Nanobody design against a Chloroflexota Nas2 N-terminal domain-containing protein

The surface this nanobody covers is mainly a helical face, where charged and polar side chains surround an alanine and a methionine. It belongs to a Nas2 N-terminal domain-containing protein from a Chloroflexota bacterium, and the sequence may represent only one domain. All structures and binding outcomes here are computed, not measured.

Target sequence: MAAPNPTIQKLLDEAKAQLAAAKAEKARLYPPNTDPLGAPDKYPRDYTPAQITKHNRLDAEIEMLEQRVDDLQLRLYSK

Starting nanobody: DVQLQASGGGSVQAGGSLRLSCVASQNIDDDWLLGWYRQVPGSQRERVALIGDTNTTYAGSVEGRFTISRDNAKNSIYLQMNNLKPEDSAVYYCRAKNDREYWGQGTQVTVSS

The predicted pose of the binder on its target:
């Protein structure tokens, strides 16, 4: 069995920490059952355009970090 | 109701380049997540590249060869594909996402040896 690449392991650990932080922030700002992109409540009437923009950017960041984590995991045991 | 029109595909020999374009029927805002995906018949659609407001990510198989970009003033998403390989042959789809998800119709890329 090959040992994990230490450079990739460090990048993976950093990406996982960033992903966890972004998910925690989303849960704090948009708790379950009030997720603007979930049914039936898309965006509660009280959210401002700035809050909607922030949700979209955070959701985009989460999606991009998930892809980065997946890509790094595929590379972890290769040279 | 946003419609995406993809173009720029074609046939090219290995080592060549192509530039894909995707034009949205409405304004693309900074907070939208934009991307390119590809699919070979019989396989799952594969993410190629994503672009957010200021950041990008790429599939490992294309990193260093492909560049995604956006021009919000032209409602456009681009994929510059350099050093193309036969493995890059697929239908390429653009995607735009805010609270809803929109897909282009696809454009065929064929890379021959």
């Amino acid at each position: 069995m090959a040992a994990p690449n230490p450079t990739i392991q460090k990048l993976l650990d950093e990406a996982k920490a960033q992903l966890a932080a972004a998910k925690a922030e989303k849960a704090r700002l948009y708790p379950p059952n009030t997720d603007p992109l979930g049914a039936p409540d898309k965006y509660p009437r009280d959210y401002t355009p700035a809050q909607i923009t922030k949700h979209n950017r955070l959701d985009a960041e989460i999606e991009m970090l998930e892809q980065r984590v997946d890509d790094l995991q595929l590379r972890l045991y290769s040279k | 109701d946003v419609q995406l029109q993809a173009s720029g595909g074609g046939s090219v020999q290995a080592g060549g380049s192509l530039r894909l374009s995707c034009v949205a029927s409405q304004n693309i805002d900074d907070d939208w997540l934009l991307g390119w995906y590809r699919q070979v018949p019989g396989s799952q659609r594969e993410r190629v590249a994503l672009i957010g407001d200021t950041n990008t990510t790429y599939a490992g198989s294309v990193e260093g060869r492909f560049t995604i970009s956006r021009d919000n003033a032209k409602n456009s998403i681009y994929l510059q594909m350099n050093n193309l390989k036969p493995e890059d042959s697929a239908v390429y789809y653009c995607r735009a996402k805010n609270d809803r998800e929109y897909w282009g119709q696809g454009t065929q890329v064929t890379v021959s040896s």

Residues are numbered sequentially along each chain, not by an antibody scheme. Each step makes a mutation in the current lead, the best design so far.

The binder bearing N98H, in CDR3, is predicted to underperform the starting design. Its original Asn98 only grazes target Asn56, and with histidine there is no reliable pose. So light a contact does not explain the loss.

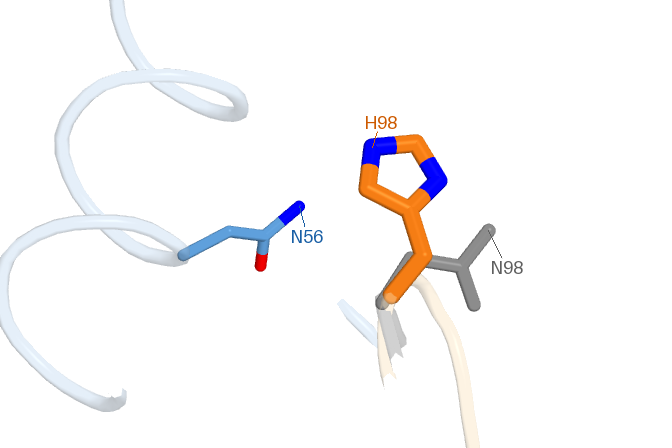
N98H near target Asn56, with the old side chain in gray, the new one in orange and target residues in blue. Here and below, any dashes link polar atoms that lie close in one sampled model; some don't hold up in repeat predictions, and the text doesn't count them.

Computed against the starting design, D99G in CDR3 is positive for binding. Asp99 brushes target Asn56, while glycine brushes Leu37 as well. Binder Asn98 gains a hydrogen bond to target Asn56, and binder Asp31 loses its hold on that residue and Thr53. Removing the side chain may let the loop settle more comfortably. This variant becomes the current lead.

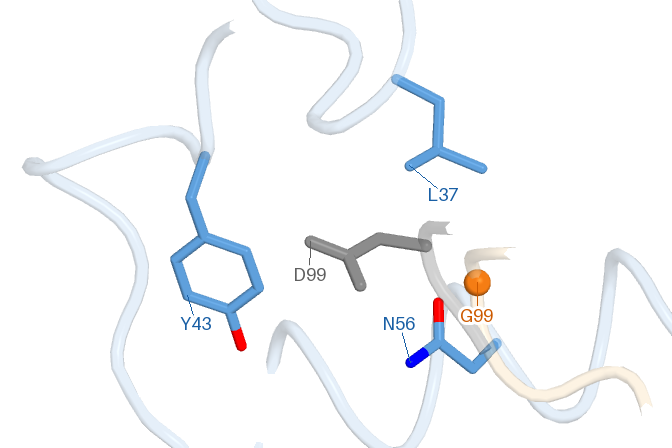
D99G with target Leu37, Tyr43 and Asn56.

Modeling suggests that Y58R, in CDR2, costs the binder affinity. Tyrosine lies lightly against target Asp71, and arginine only skims Asp71 and Gln67, forming no salt bridge. Binder Arg47 gains one with target Asp70, so the contacts leave the decline unexplained.

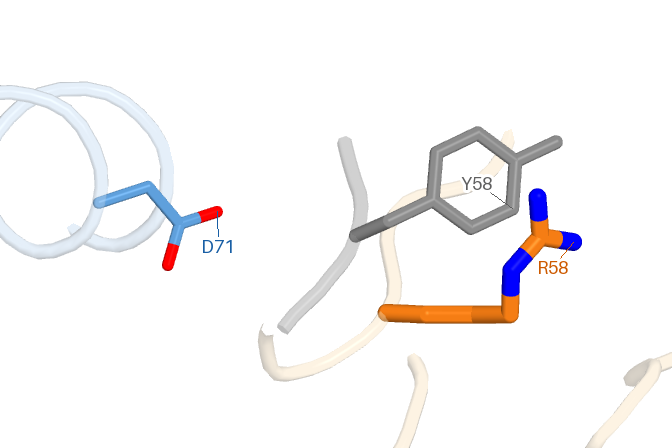
Y58R beside target Asp71.

The R95N change in CDR3 sharply decreases predicted affinity. Arg95 forms a salt bridge with target Glu63, whereas the short, neutral asparagine makes no lasting contact. Binder Lys97 also loses its bridge to target Asp59, and Asn98 its hydrogen bond. New contacts elsewhere apparently cannot compensate.

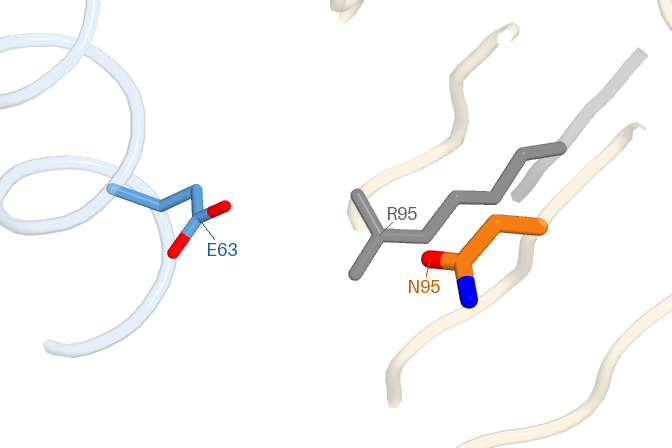
R95N with target Glu63.

For N98F, the prediction is that binding goes up. Asparagine's hydrogen bond to target Asn56 is lost, but phenylalanine still packs there and also reaches Thr53. Covering this stretch of helix with a broad nonpolar ring seems worth more than the polar bond. N98F joins D99G in the current lead.

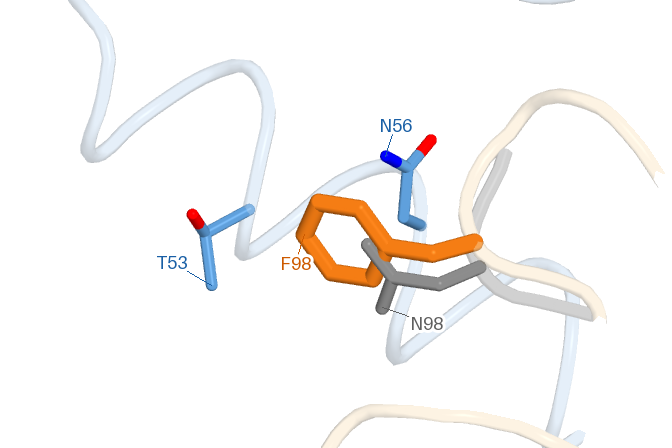
N98F with target Thr53 and Asn56.

The binder bearing L33K, in CDR1, is predicted to fall far below the current lead. Leu33 rests against target Ala60, Glu63 and Met64, and the lysine variant has no dependable pose. Despite the acid nearby, this largely nonpolar spot probably suits a charge poorly.

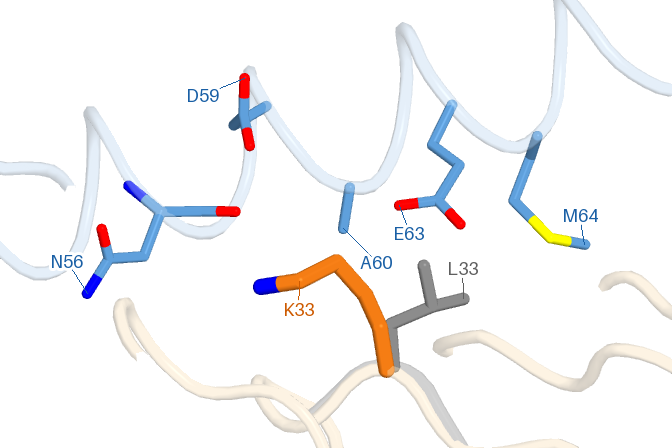
L33K laid onto the earlier design's pose, with target Asn56, Asp59, Ala60, Glu63 and Met64.

The computed effect of F98H is negative for binding. Histidine packs against and hydrogen-bonds to target Asn56 but gives up phenylalanine's contact with Thr53. Binder Asp31 moves onto Thr53 and Asn56, while binder Asp53 takes over its salt bridge to target Arg57. A smaller, polar ring appears to be a poorer cover for this patch.

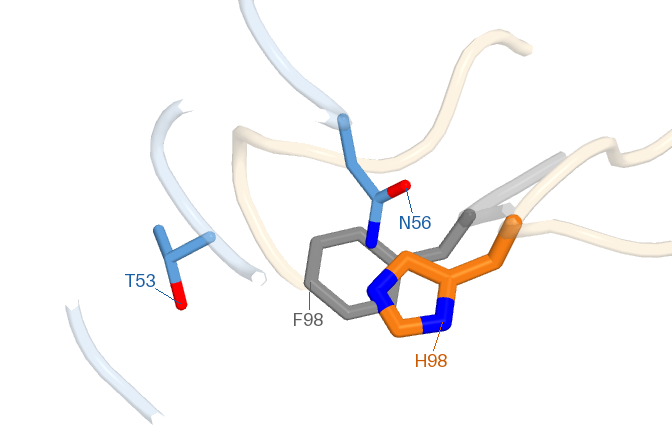
F98H with target Thr53 and Asn56.

In the model, G99F brings a large loss of affinity. Glycine only skirts target Leu37, Tyr43 and Asn56, while phenylalanine packs against Lys42, Tyr43 and His55. However, binder Phe98 leaves target Thr53, and binder Arg47 loses its salt bridge to target Asp71. The added bulk seems to buy contacts at the expense of better ones.

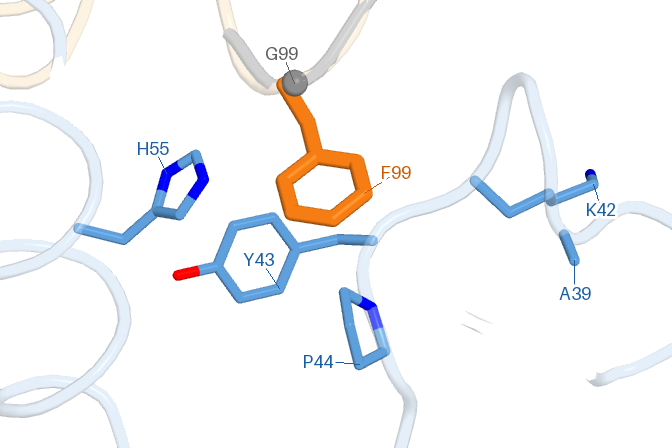
G99F with the old binder laid onto the new pose, showing target Ala39, Lys42, Tyr43, Pro44 and His55.

The L50V change in CDR2 greatly decreases predicted affinity. Leucine packs against target Met64, but valine merely grazes Glu63, and the binder shifts position. Valine is probably too short to maintain the hydrophobic contact.

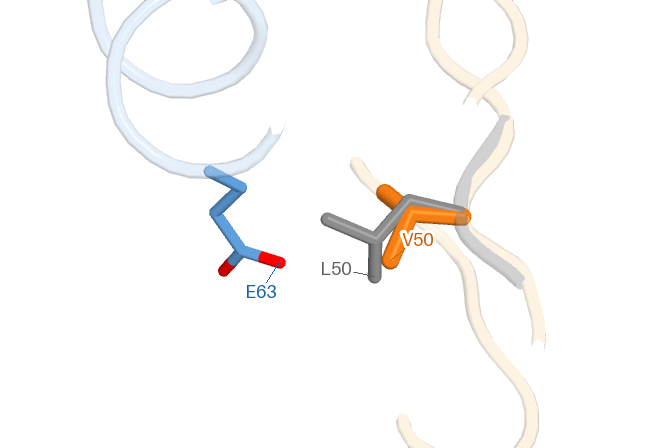
L50V with the old binder laid onto the new pose, showing target Glu63.

For R95L, predicted binding is far down. The salt bridge to target Glu63 disappears, and leucine finds no stable contact in its place. With polar and nonpolar replacements both faring badly, arginine's charge and reach are the likely requirement.

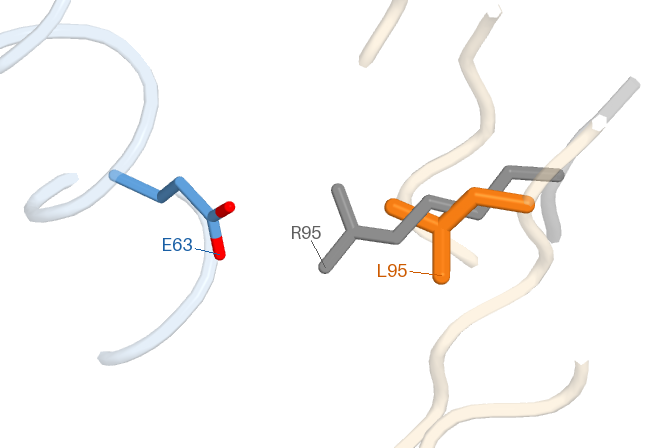
R95L with target Glu63.

The binder bearing L50Y is predicted to underperform the current lead by a wide margin. Leucine's packing against target Met64 gives way to a complex that cannot be placed reliably. The ring may be too large for the space.

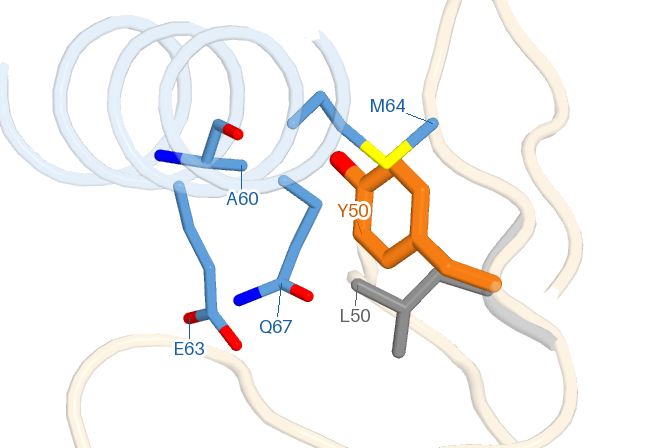
L50Y laid onto the earlier design's pose, with target Ala60, Glu63, Met64 and Gln67.

Computed against the current lead, N55A in CDR2 is about flat for binding. Asparagine packs against target Met64 and alanine only brushes it, suggesting that this contact contributes little. The lead keeps Asn55.

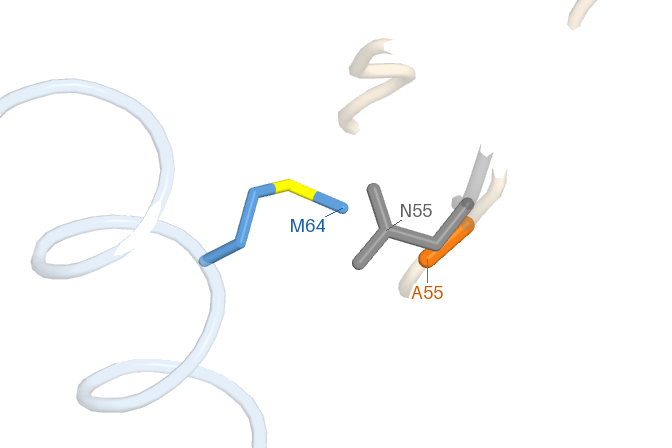
N55A beside target Met64.

Modeling suggests that the binder loses much of its affinity upon L33Y. Leucine's fit against target Ala60, Glu63 and Met64 is again replaced by an uncertain pose. Taken with lysine, this points to a site that prefers a compact hydrophobic side chain.

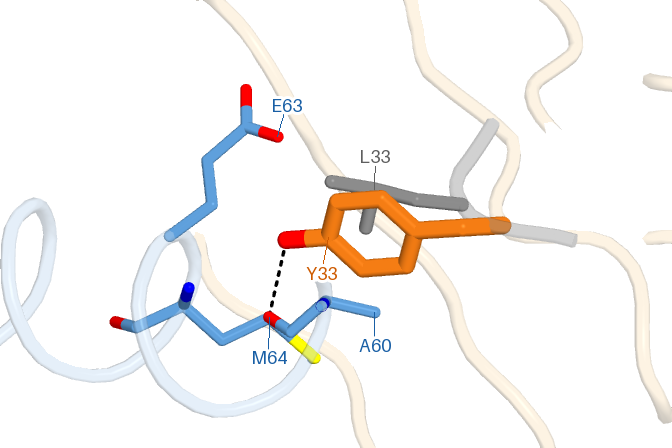
L33Y with target Ala60, Glu63 and Met64.

The G52K change in CDR2 increases predicted affinity. Glycine hardly reaches target Met64, whereas lysine lies along Ala60, Glu61 and Met64. Its long hydrocarbon stem likely fills a gap, and its charge may suit Glu61, although no salt bridge appears. Binder Thr57 gains a hydrogen bond to target Asp71, and binder Phe98 reaches target Arg57, while binder Asn55 leaves Met64. G52K is carried into the current lead.

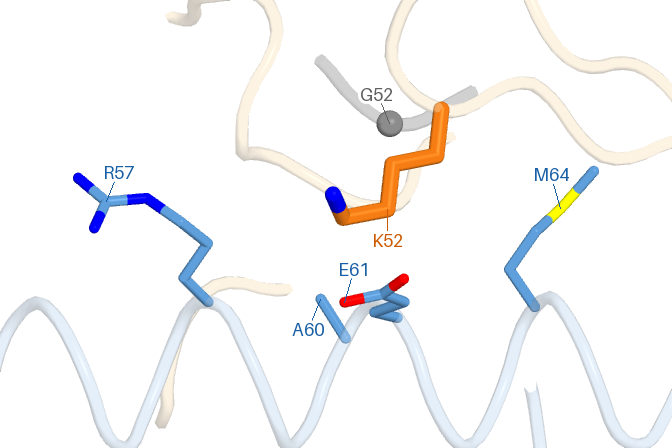
G52K with target Arg57, Ala60, Glu61 and Met64.

With F98M, predicted binding is down. Methionine keeps phenylalanine's contacts with target Asn56 and Arg57 but misses Thr53, and binder Leu33 slips off target Ala60. Hydrophobicity alone seems insufficient without the breadth of the ring.

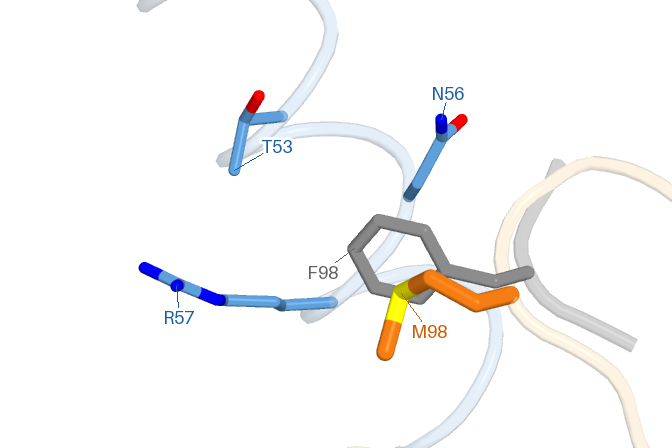
F98M with target Thr53, Asn56 and Arg57.

The binder bearing L50I is predicted to trail the current lead. Isoleucine packs against target Met64 and Gln67 just as leucine does, so the contacts do not account for the difference. Branching closer to the backbone may make for a poorer fit.

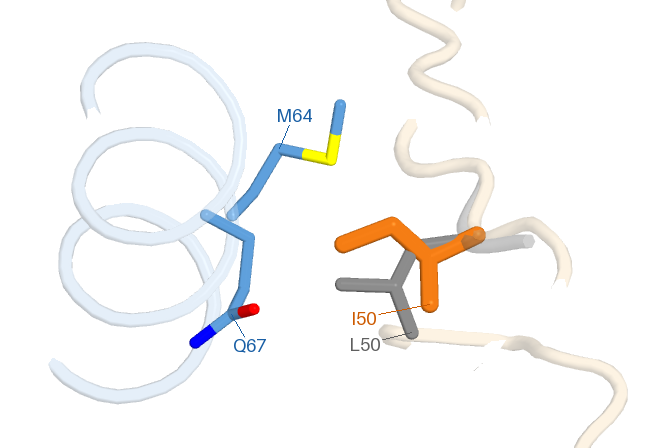
L50I with target Met64 and Gln67.

The computed effect of L50P is strongly negative for binding. Proline trades leucine's contacts with target Met64 and Gln67 for Glu63, and the pose moves. Binder Tyr37 and Arg47 find new contacts, but Leu33 leaves target Met64 and Asp31 loses target Arg57. Proline lacks leucine's reach and may also distort the strand.

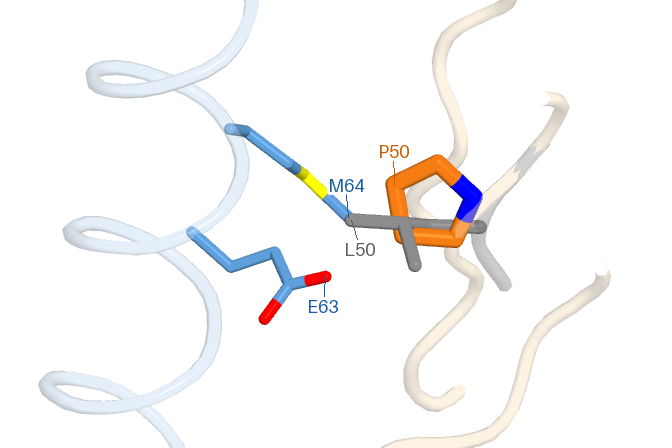
L50P with the old binder laid onto the new pose, showing target Glu63 and Met64.

The best design overall carries G52K, N98F and D99G. It is predicted to bind far better than the starting nanobody, and its interface is modeled with confidence.

Final nanobody: DVQLQASGGGSVQAGGSLRLSCVASQNIDDDWLLGWYRQVPGSQRERVALIKDTNTTYAGSVEGRFTISRDNAKNSIYLQMNNLKPEDSAVYYCRAKFGREYWGQGTQVTVSS

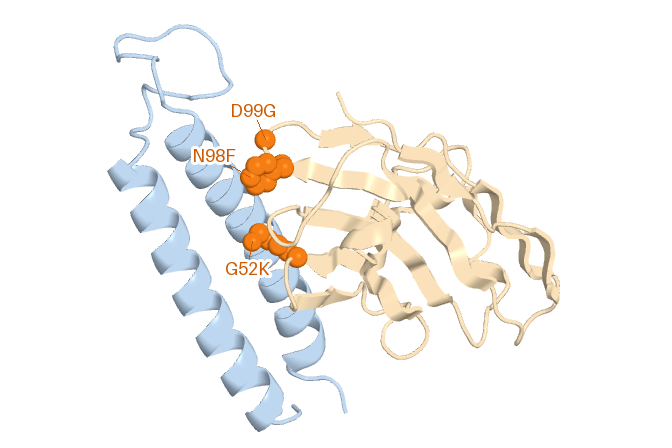
The whole final complex, with the target in pale blue, the binder in pale orange and side chains that differ from the start as orange spheres.

The predictions favor a closely fitted hydrophobic center over target Ala60 and Met64. Leucine is preferred at binder positions 33 and 50 over every replacement tried, and the long side chain of Lys52 extends this packing toward target Glu61. Binder Asn55 appears to matter little. In CDR3, the models favor arginine at 95 to pair with target Glu63, phenylalanine at 98 to cover target Thr53, Asn56 and Arg57, and glycine beside it at 99.

Polar contacts complete the predicted interface. Binder Lys97 bridges to target Asp59 and Glu63, binder Asp31 to target Arg57, and binder Glu63 to target Arg75. Target Asp71 takes a salt bridge from binder Arg47 and hydrogen bonds from Thr57 and the backbone of Tyr58. Of these binder residues only Tyr58 is tested, and it is preferred to arginine.

The predictions argue against charge or a large ring at binder position 33, any change in size or branching at 50, a neutral residue at 95, polar or slender side chains at 98, and acid or bulk at 99. They favor added contacts that leave the packing on target Met64 and the charge pairing with target Glu63 intact.